# Substitutions in a nanobody against a protein adenylyltransferase

The target, a protein adenylyltransferase from Methanomicrobiales: MEIRQLQNKLNSLRVSFGVKNIGIFGSVARGEEKATSDIDILVEFKEGEATFRNFMDLISCLENLFARKVDLVTTGGIDPYLRPYIENEVVWC

The starting nanobody: QLQLVESGGGLVQAGGSMRLSCAASRNIALYIMGWHRQAPGKQRELVAKIEGTVTYYADSVKGRFTISRDNTKNTVYLQMNSLKVEDTAVYYCAAFHPRQLKGYWGQGTQVTVSS

The two are predicted to dock like this:
Amino acid sequence: MEIRQLQNKLNSLRVSFGVKNIGIFGSVARGEEKATSDIDILVEFKEGEATFRNFMDLISCLENLFARKVDLVTTGGIDPYLRPYIENEVVWC
Amino acid sequence: QLQLVESGGGLVQAGGSMRLSCAASRNIALYIMGWHRQAPGKQRELVAKIEGTVTYYADSVKGRFTISRDNTKNTVYLQMNSLKVEDTAVYYCAAFHPRQLKGYWGQGTQVTVSS
């Protein structure tokens, strides 16, 4: 469900916010989602596009899309301890 | 976790002034801090940001709005002068850590400018 909504938006996200790749990880990706769960999103921005404006506007857009809180993490901002786990579970668009 | 709480919004007549405050739960010295606004039926837009002492303003507010920060109080301000009806919006505080690539929103404060 959530991944399809994200896929449908993908071209817009690339144009509007400089997104290169985007995916879902965490409880939604594992099929363990609760109704109140935040949505964990992993994003890779195009070179030079990981800016204040793009990051903050992307969160706002995604929260509007899903009507839920979004935890947005960049590929460059992943906690190194968690990186192998997140990369193995992420569902990319 | 960084929590942001906006205050200072309300009703003001056109031509008037208002100062918004954004209190952060942690030290903000290394963050880019900013203000966005969202008018009814529109997308949220960047109004102003500050990184260190370097500021940016949207063209629609240049010369009327001033962003500032007090790192000792973990607080960011938006001084709004010469207010216009089109400035009516919910104003959101934003924080972004450019090295950790993490960002946070406040809950927003309503600003209503009446003619």

The site is a largely hydrophobic patch around the target's helical residues F52, F55, M56 and I59. Binder residues I32 (CDR1), K49 (CDR2), H36 and L46 (both framework) gather around target F52. CDR3 contributes A94, F96 and L101, and framework W105 lies against target M56 and I59.

Numbering runs sequentially along each chain and follows no antibody scheme. All structures and changes in binding here are computed, not measured. Each mutant is built on and compared with the working design, the best so far.

## 1. Y56D

Binder Y56, in CDR2, only grazes target R53. What does a negatively charged aspartate do here?

Result: Computed binding is essentially unchanged, and the starting sequence remains the working design. D56 makes no lasting contact with the target, which suggests that this position contributes little.

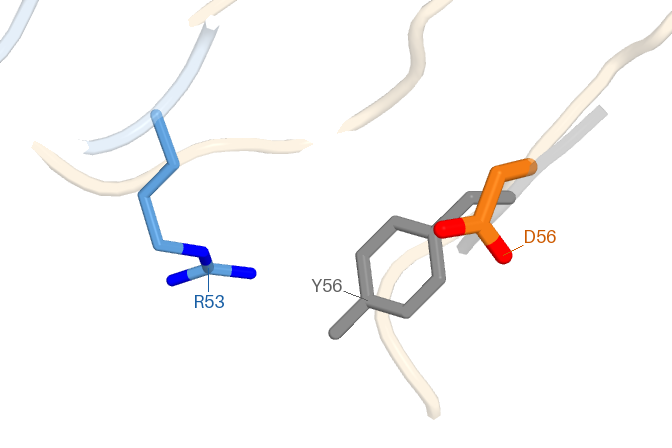
Y56D beside target R53, with the old side chain gray, the new one orange and the target blue. These views use one predicted model apiece and draw its polar contacts as dashes; the description keeps to bonds found in a majority of the models.

## 2. F96M and L101Y

In CDR3, F96 rests against target T51, F52 and F55, and L101 against target T74, G76 and G77. What happens when the first loses its ring and the second gains one?

Result: The mutant comes out ahead in the prediction and becomes the working design. M96 keeps target F52 and F55, and Y101 meets target A50, F55 and T74, although binder A94 loses target F52. Tyrosine may cover surface that the flexible methionine leaves open, but their effects cannot be separated.

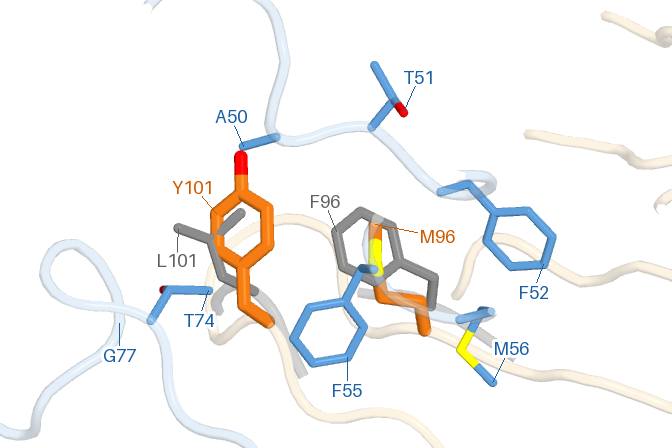
F96M and L101Y among target A50, T51, F52, F55, M56, T74 and G77.

## 3. M96W and G103Y

Binder M96 touches target F52 and F55, while G103 in CDR3 skims target F55, M56 and I59. How do two large aromatic residues fare?

Result: Computed binding goes down sharply, and the nanobody cannot be placed reliably. Tyrosine may crowd a space that suits glycine, though either substitution could be responsible.

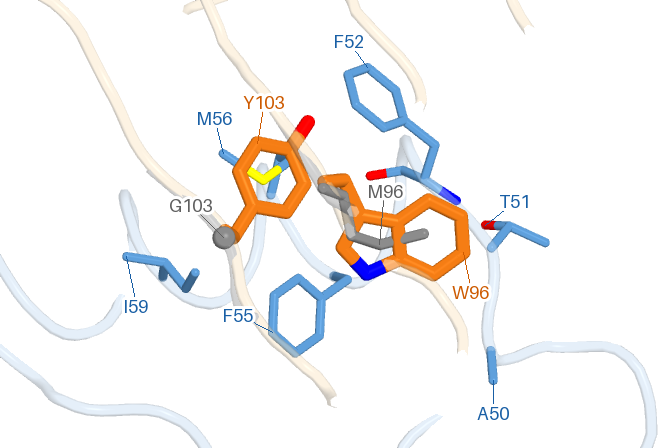
M96W and G103Y laid onto the earlier design's pose, near target F52, F55, M56 and I59.

## 4. I32L, Q100L and K102L

Binder I32 contacts target F52. In CDR3, Q100 brushes target G77 and K102 brushes target F55. What follows from leucine at all three positions?

Result: This is a much poorer predicted binder, with no dependable bound arrangement. A changed shape beside target F52 or the loss of polar loop residues could matter, but the cause is unresolved.

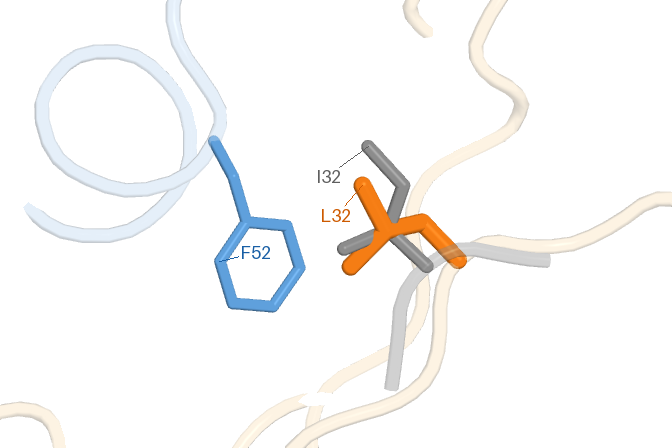
I32L beside target F52.

## 5. G103P and Y104A

Binder G103 lightly touches target F55, M56 and I59, and its CDR3 neighbor Y104 just reaches target M56. What is the effect of proline followed by alanine?

Result: The pair is computed to be strongly unfavorable, and the binding geometry is uncertain. Proline may forbid a backbone shape that glycine allows, although removing the tyrosine could also contribute.

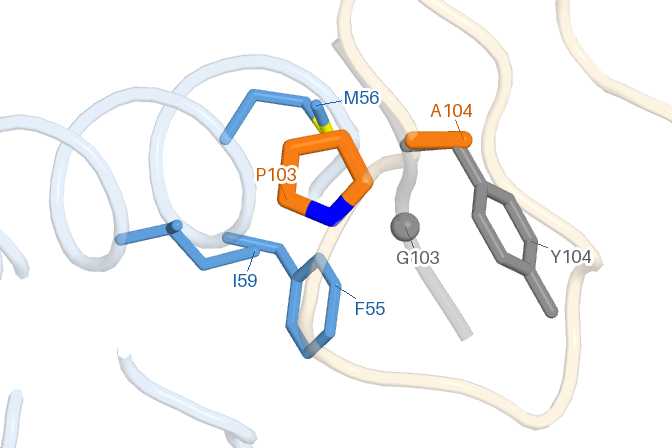
G103P and Y104A laid onto the earlier design's pose, with target F55, M56 and I59.

## 6. M96V

Binder M96 lies against target F52 and F55. How does valine, also hydrophobic but shorter and branched, compare?

Result: The modelled interaction gets much weaker, and no clear placement emerges. Hydrophobicity alone is evidently insufficient here, and valine probably lacks the reach to meet both target rings.

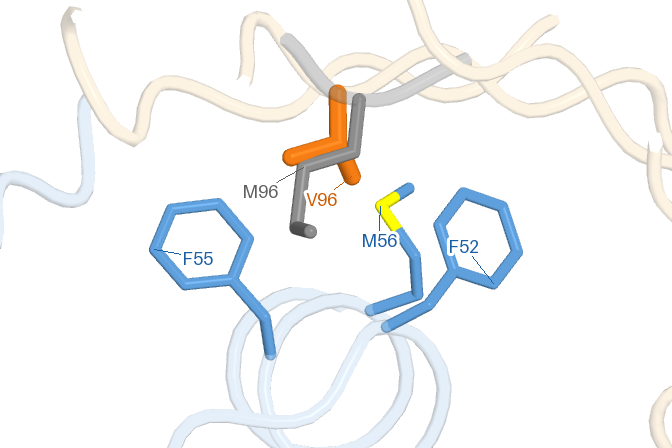
M96V with target F52, F55 and M56.

## 7. Y56D and M96Y

In the working design, Y56 hydrogen-bonds to target R53 and M96 meets target F52 and F55. What do aspartate and tyrosine do in their places?

Result: The mutant comes out behind in the prediction, with its contacts uncertain. Y56D is neutral in mutant 1, which hints at a poor fit for the hydroxyl of Y96. However, binder Y56 now has a hydrogen bond to lose, so either substitution may matter.

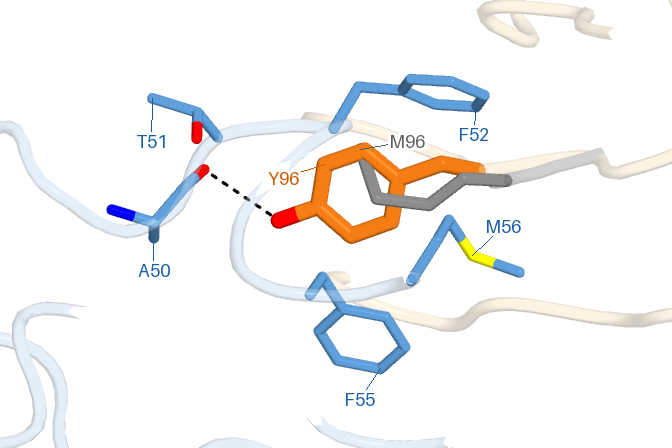
M96Y with target A50, T51, F52, F55 and M56.

## 8. I32D

Binder I32 sits against target F52. How does the interface respond to aspartate at this position?

Result: Computed binding goes down. D32 still touches target F52, but binder H36 no longer does. A carboxylate is costly to shield from water, which likely makes it a poor partner for a nonpolar ring.

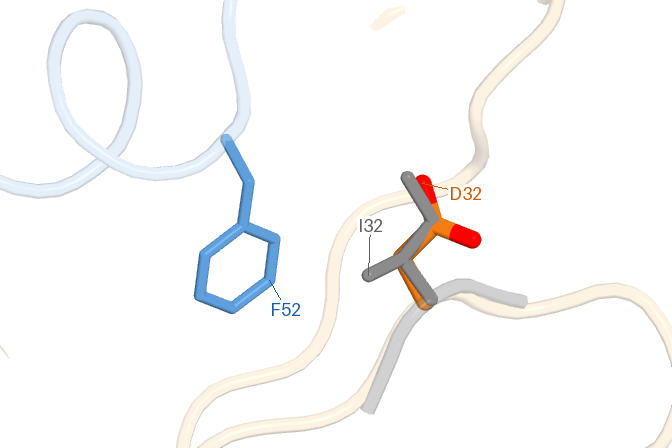
I32D beside target F52.

## 9. M96F and Q100R

Binder M96 contacts target F52 and F55, and Q100 is just within reach of target G77. What if phenylalanine returns, joined by an arginine?

Result: The combination is computed to be highly unfavorable and gives no trustworthy complex. F96 has well-defined contacts alongside L101 in the starting nanobody, so it may fit less well with the bulkier Y101. The arginine could equally be responsible.

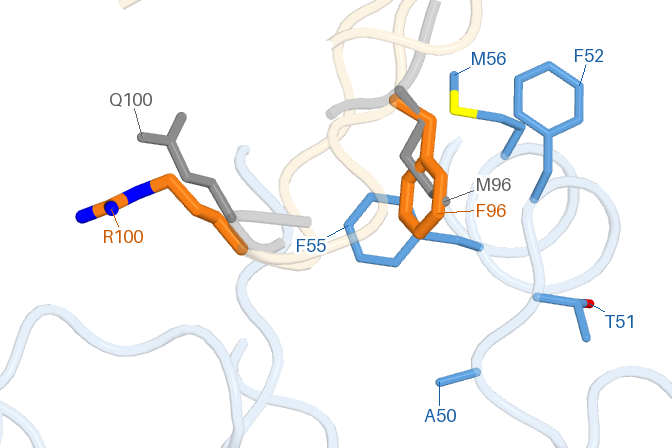
M96F and Q100R with target A50, T51, F52, F55 and M56.

## 10. I32V, V54I and M96F

Binder I32 touches target F52, M96 touches target F52 and F55, and V54 in CDR2 has no stable target contact. How do three exchanges among hydrophobic residues turn out?

Result: The modelled interaction gets weaker, and the nanobody's position is unsettled. M96F is shared with mutant 9, which suggests, without isolating it, that phenylalanine suits this background poorly.

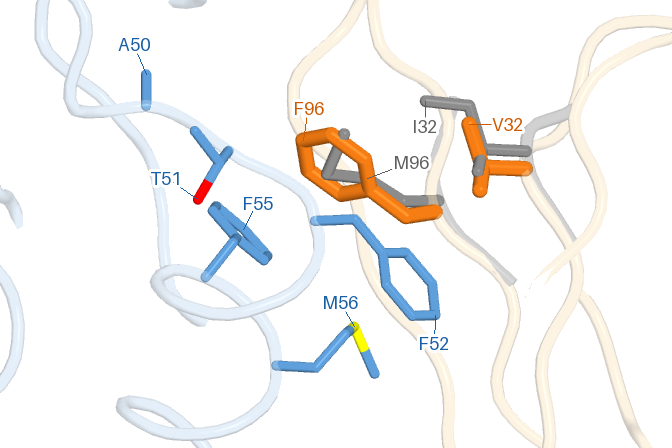
M96F and I32V with target A50, T51, F52, F55 and M56.

## 11. M96W, K102T and Y104D

The working design is still mutant 2. Its M96 meets target F52 and F55, while K102 and Y104 graze target F55 and M56, respectively. What comes of enlarging the first and shrinking the other two?

Result: Computed binding goes up, and all three substitutions are carried forward. W96 spans target A50, T51, F52, F55 and T74, T102 meets target G77, and D104 only skims target F55 and M56.

Elsewhere, binder R44 forms a salt bridge with target E63, H36 gains target M56, and A94 regains target F52. Binder L46 and Y56 let go of target R53, and Y101 leaves target F55.

The broad indole plausibly fills the patch better than methionine, though the gain belongs to the trio. Since tryptophan can fit here, G103Y becomes the likelier culprit in mutant 3.

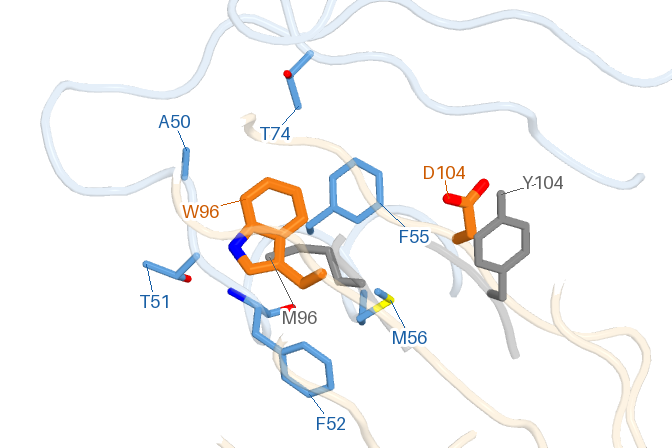
M96W and Y104D with target A50, T51, F52, F55, M56 and T74.

## 12. Y101L

Binder Y101 now lies against target A50 and G76 and makes a backbone hydrogen bond to target T74. What does a return to leucine do?

Result: The mutant is a better predicted binder and becomes the working design. L101 keeps the hydrogen bond and the contact with target G76. No added contact explains the gain, but a smaller side chain may fit more easily now that binder W96 reaches target A50 and T74.

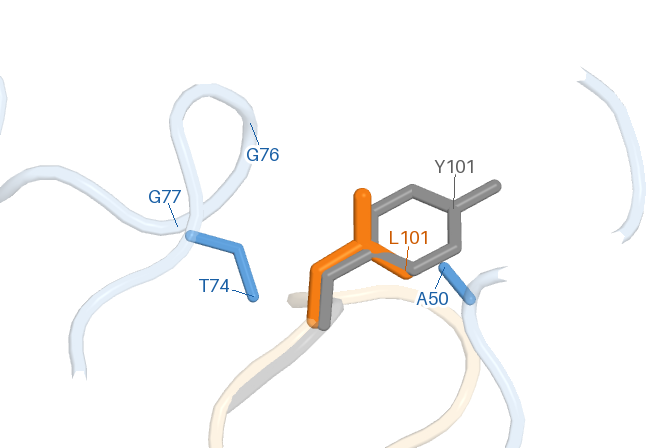
Y101L with target A50, T74, G76 and G77.

## 13. W96F

Binder W96 covers target A50, T51, F52, F55 and T74. With L101 restored, how does phenylalanine compare?

Result: The mutant comes out far behind in the prediction. F96 retains target T51, F52 and F55 but misses A50 and T74. Binder L101 settles against target T74, losing its hydrogen bond there and its contact with target G76, and binder H36 loses target M56. The larger ring system seems both to cover more surface and to support neighboring contacts.

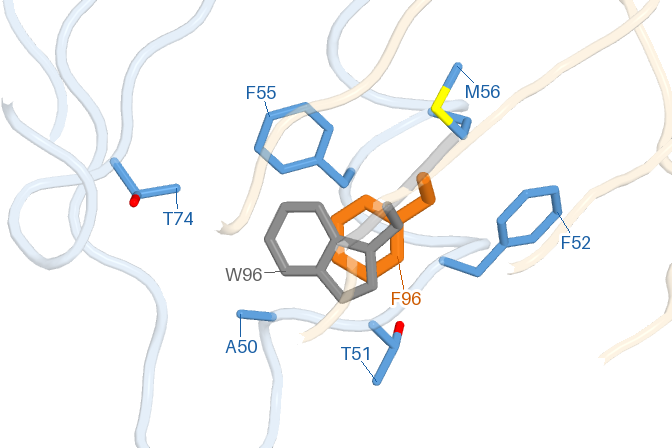
W96F with target A50, T51, F52, F55, M56 and T74.

## 14. W96Y and G103I

Binder W96 reaches across target A50, T51, F52, F55 and T74, whereas G103 only brushes target F55 and M56. What happens with tyrosine and isoleucine?

Result: Computed binding goes down steeply, leaving no reliable picture of the contacts. Losing the indole and adding bulk in place of glycine could both contribute, in keeping with mutants 13 and 3.

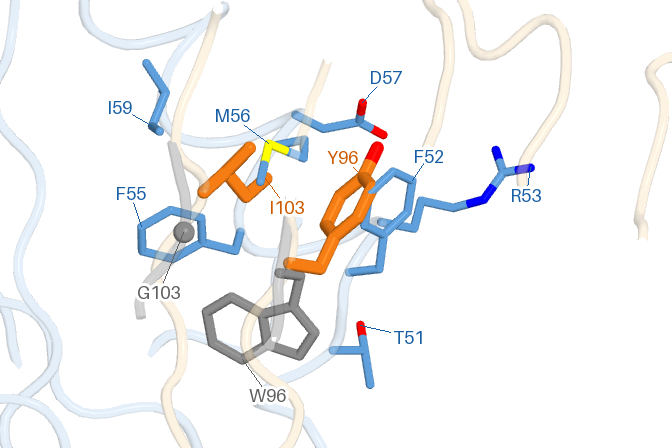
W96Y and G103I laid onto the earlier design's pose, near target T51, F52, F55, M56 and I59.

## 15. L30D and D104N

Binder L30, in CDR1, has no persistent target contact, and D104 lightly touches target F55 and M56. What is the effect of adding a charge at the first and removing one at the second?

Result: The pair is computed to be favorable and joins the working design. D30 remains without a steady partner, and N104 keeps the same faint contacts. Binder W105 gains a hydrogen bond to the backbone of target M56, while H36 loses target M56 and L46 loses target F52. A neutral neighbor may help W105 settle, but the substituted residues' own contacts do not explain the gain.

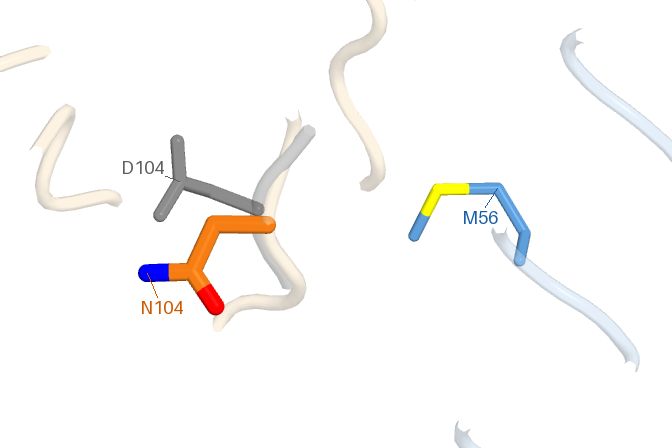
D104N beside target M56.

## 16. Q100Y and N104Y

Binder Q100 skims target G76 and G77, and N104 skims target F55 and M56. How do tyrosines fare at these edges of the interface?

Result: The modelled interaction gets far weaker, so the working design stands. Neither tyrosine makes more than the same glancing contacts. Binder H36, L46 and L101 pick up target M56, F52 and A50, respectively, but W105 loses its hydrogen bond to the backbone of target M56. That loss may outweigh the added packing, though neither substitution can be singled out.

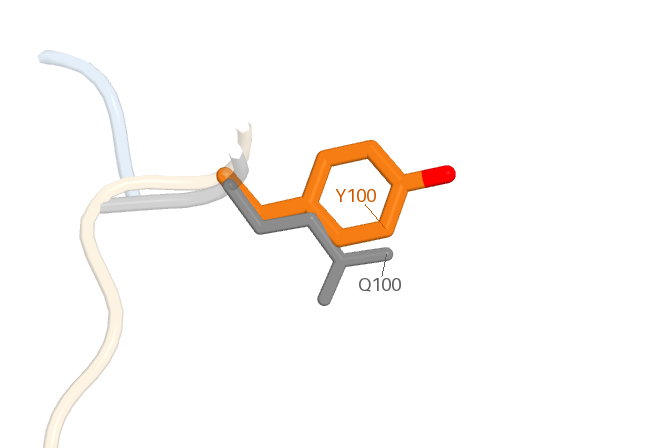
Q100Y, with no target residue close enough to be drawn.

## The best design and what the target wants

Mutant 15 is the best overall, a far better predicted binder than the start, with a confidently modelled interface. It differs from the starting nanobody by L30D, F96W, K102T and Y104N.

Its sequence: QLQLVESGGGLVQAGGSMRLSCAASRNIADYIMGWHRQAPGKQRELVAKIEGTVTYYADSVKGRFTISRDNTKNTVYLQMNSLKVEDTAVYYCAAWHPRQLTGNWGQGTQVTVSS

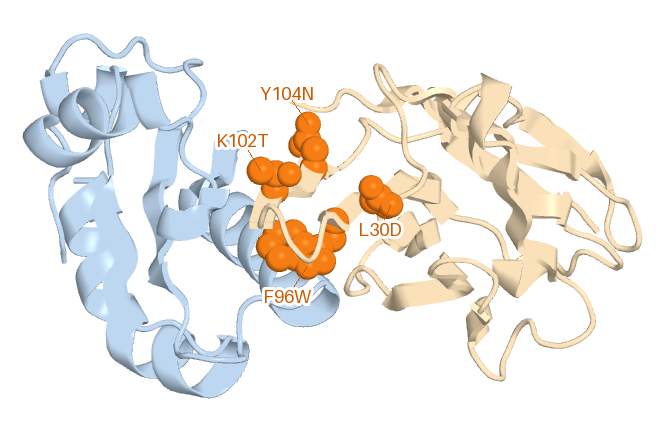
The whole final complex, with the target pale blue, the binder pale orange and the side chains that differ from the start as orange spheres.

The predictions favor broad, closely fitted cover of target F52, F55 and M56. Tryptophan at binder position 96 is the clearest preference, bridging target F52 and F55 to loop residues A50 and T51 and strand residue T74. Alongside it, leucine is favored over tyrosine at binder position 101, where it touches target G76 and makes a backbone hydrogen bond to target T74.

Binder I32, H36, K49 and A94 enclose target F52, with nonpolar isoleucine preferred to aspartate at position 32. Binder W105 covers target M56 and I59 and hydrogen-bonds to the M56 backbone. The roles of H36, K49, A94 and W105 rest on modelled contacts alone.

The predictions argue against valine or phenylalanine at binder position 96, and probably tyrosine too. More tentatively, because these positions change only in combinations, they favor keeping the binder's G103 and Q100 and using modest polar side chains at 102 and 104. Adding hydrophobic bulk at these edges of CDR3 is best avoided.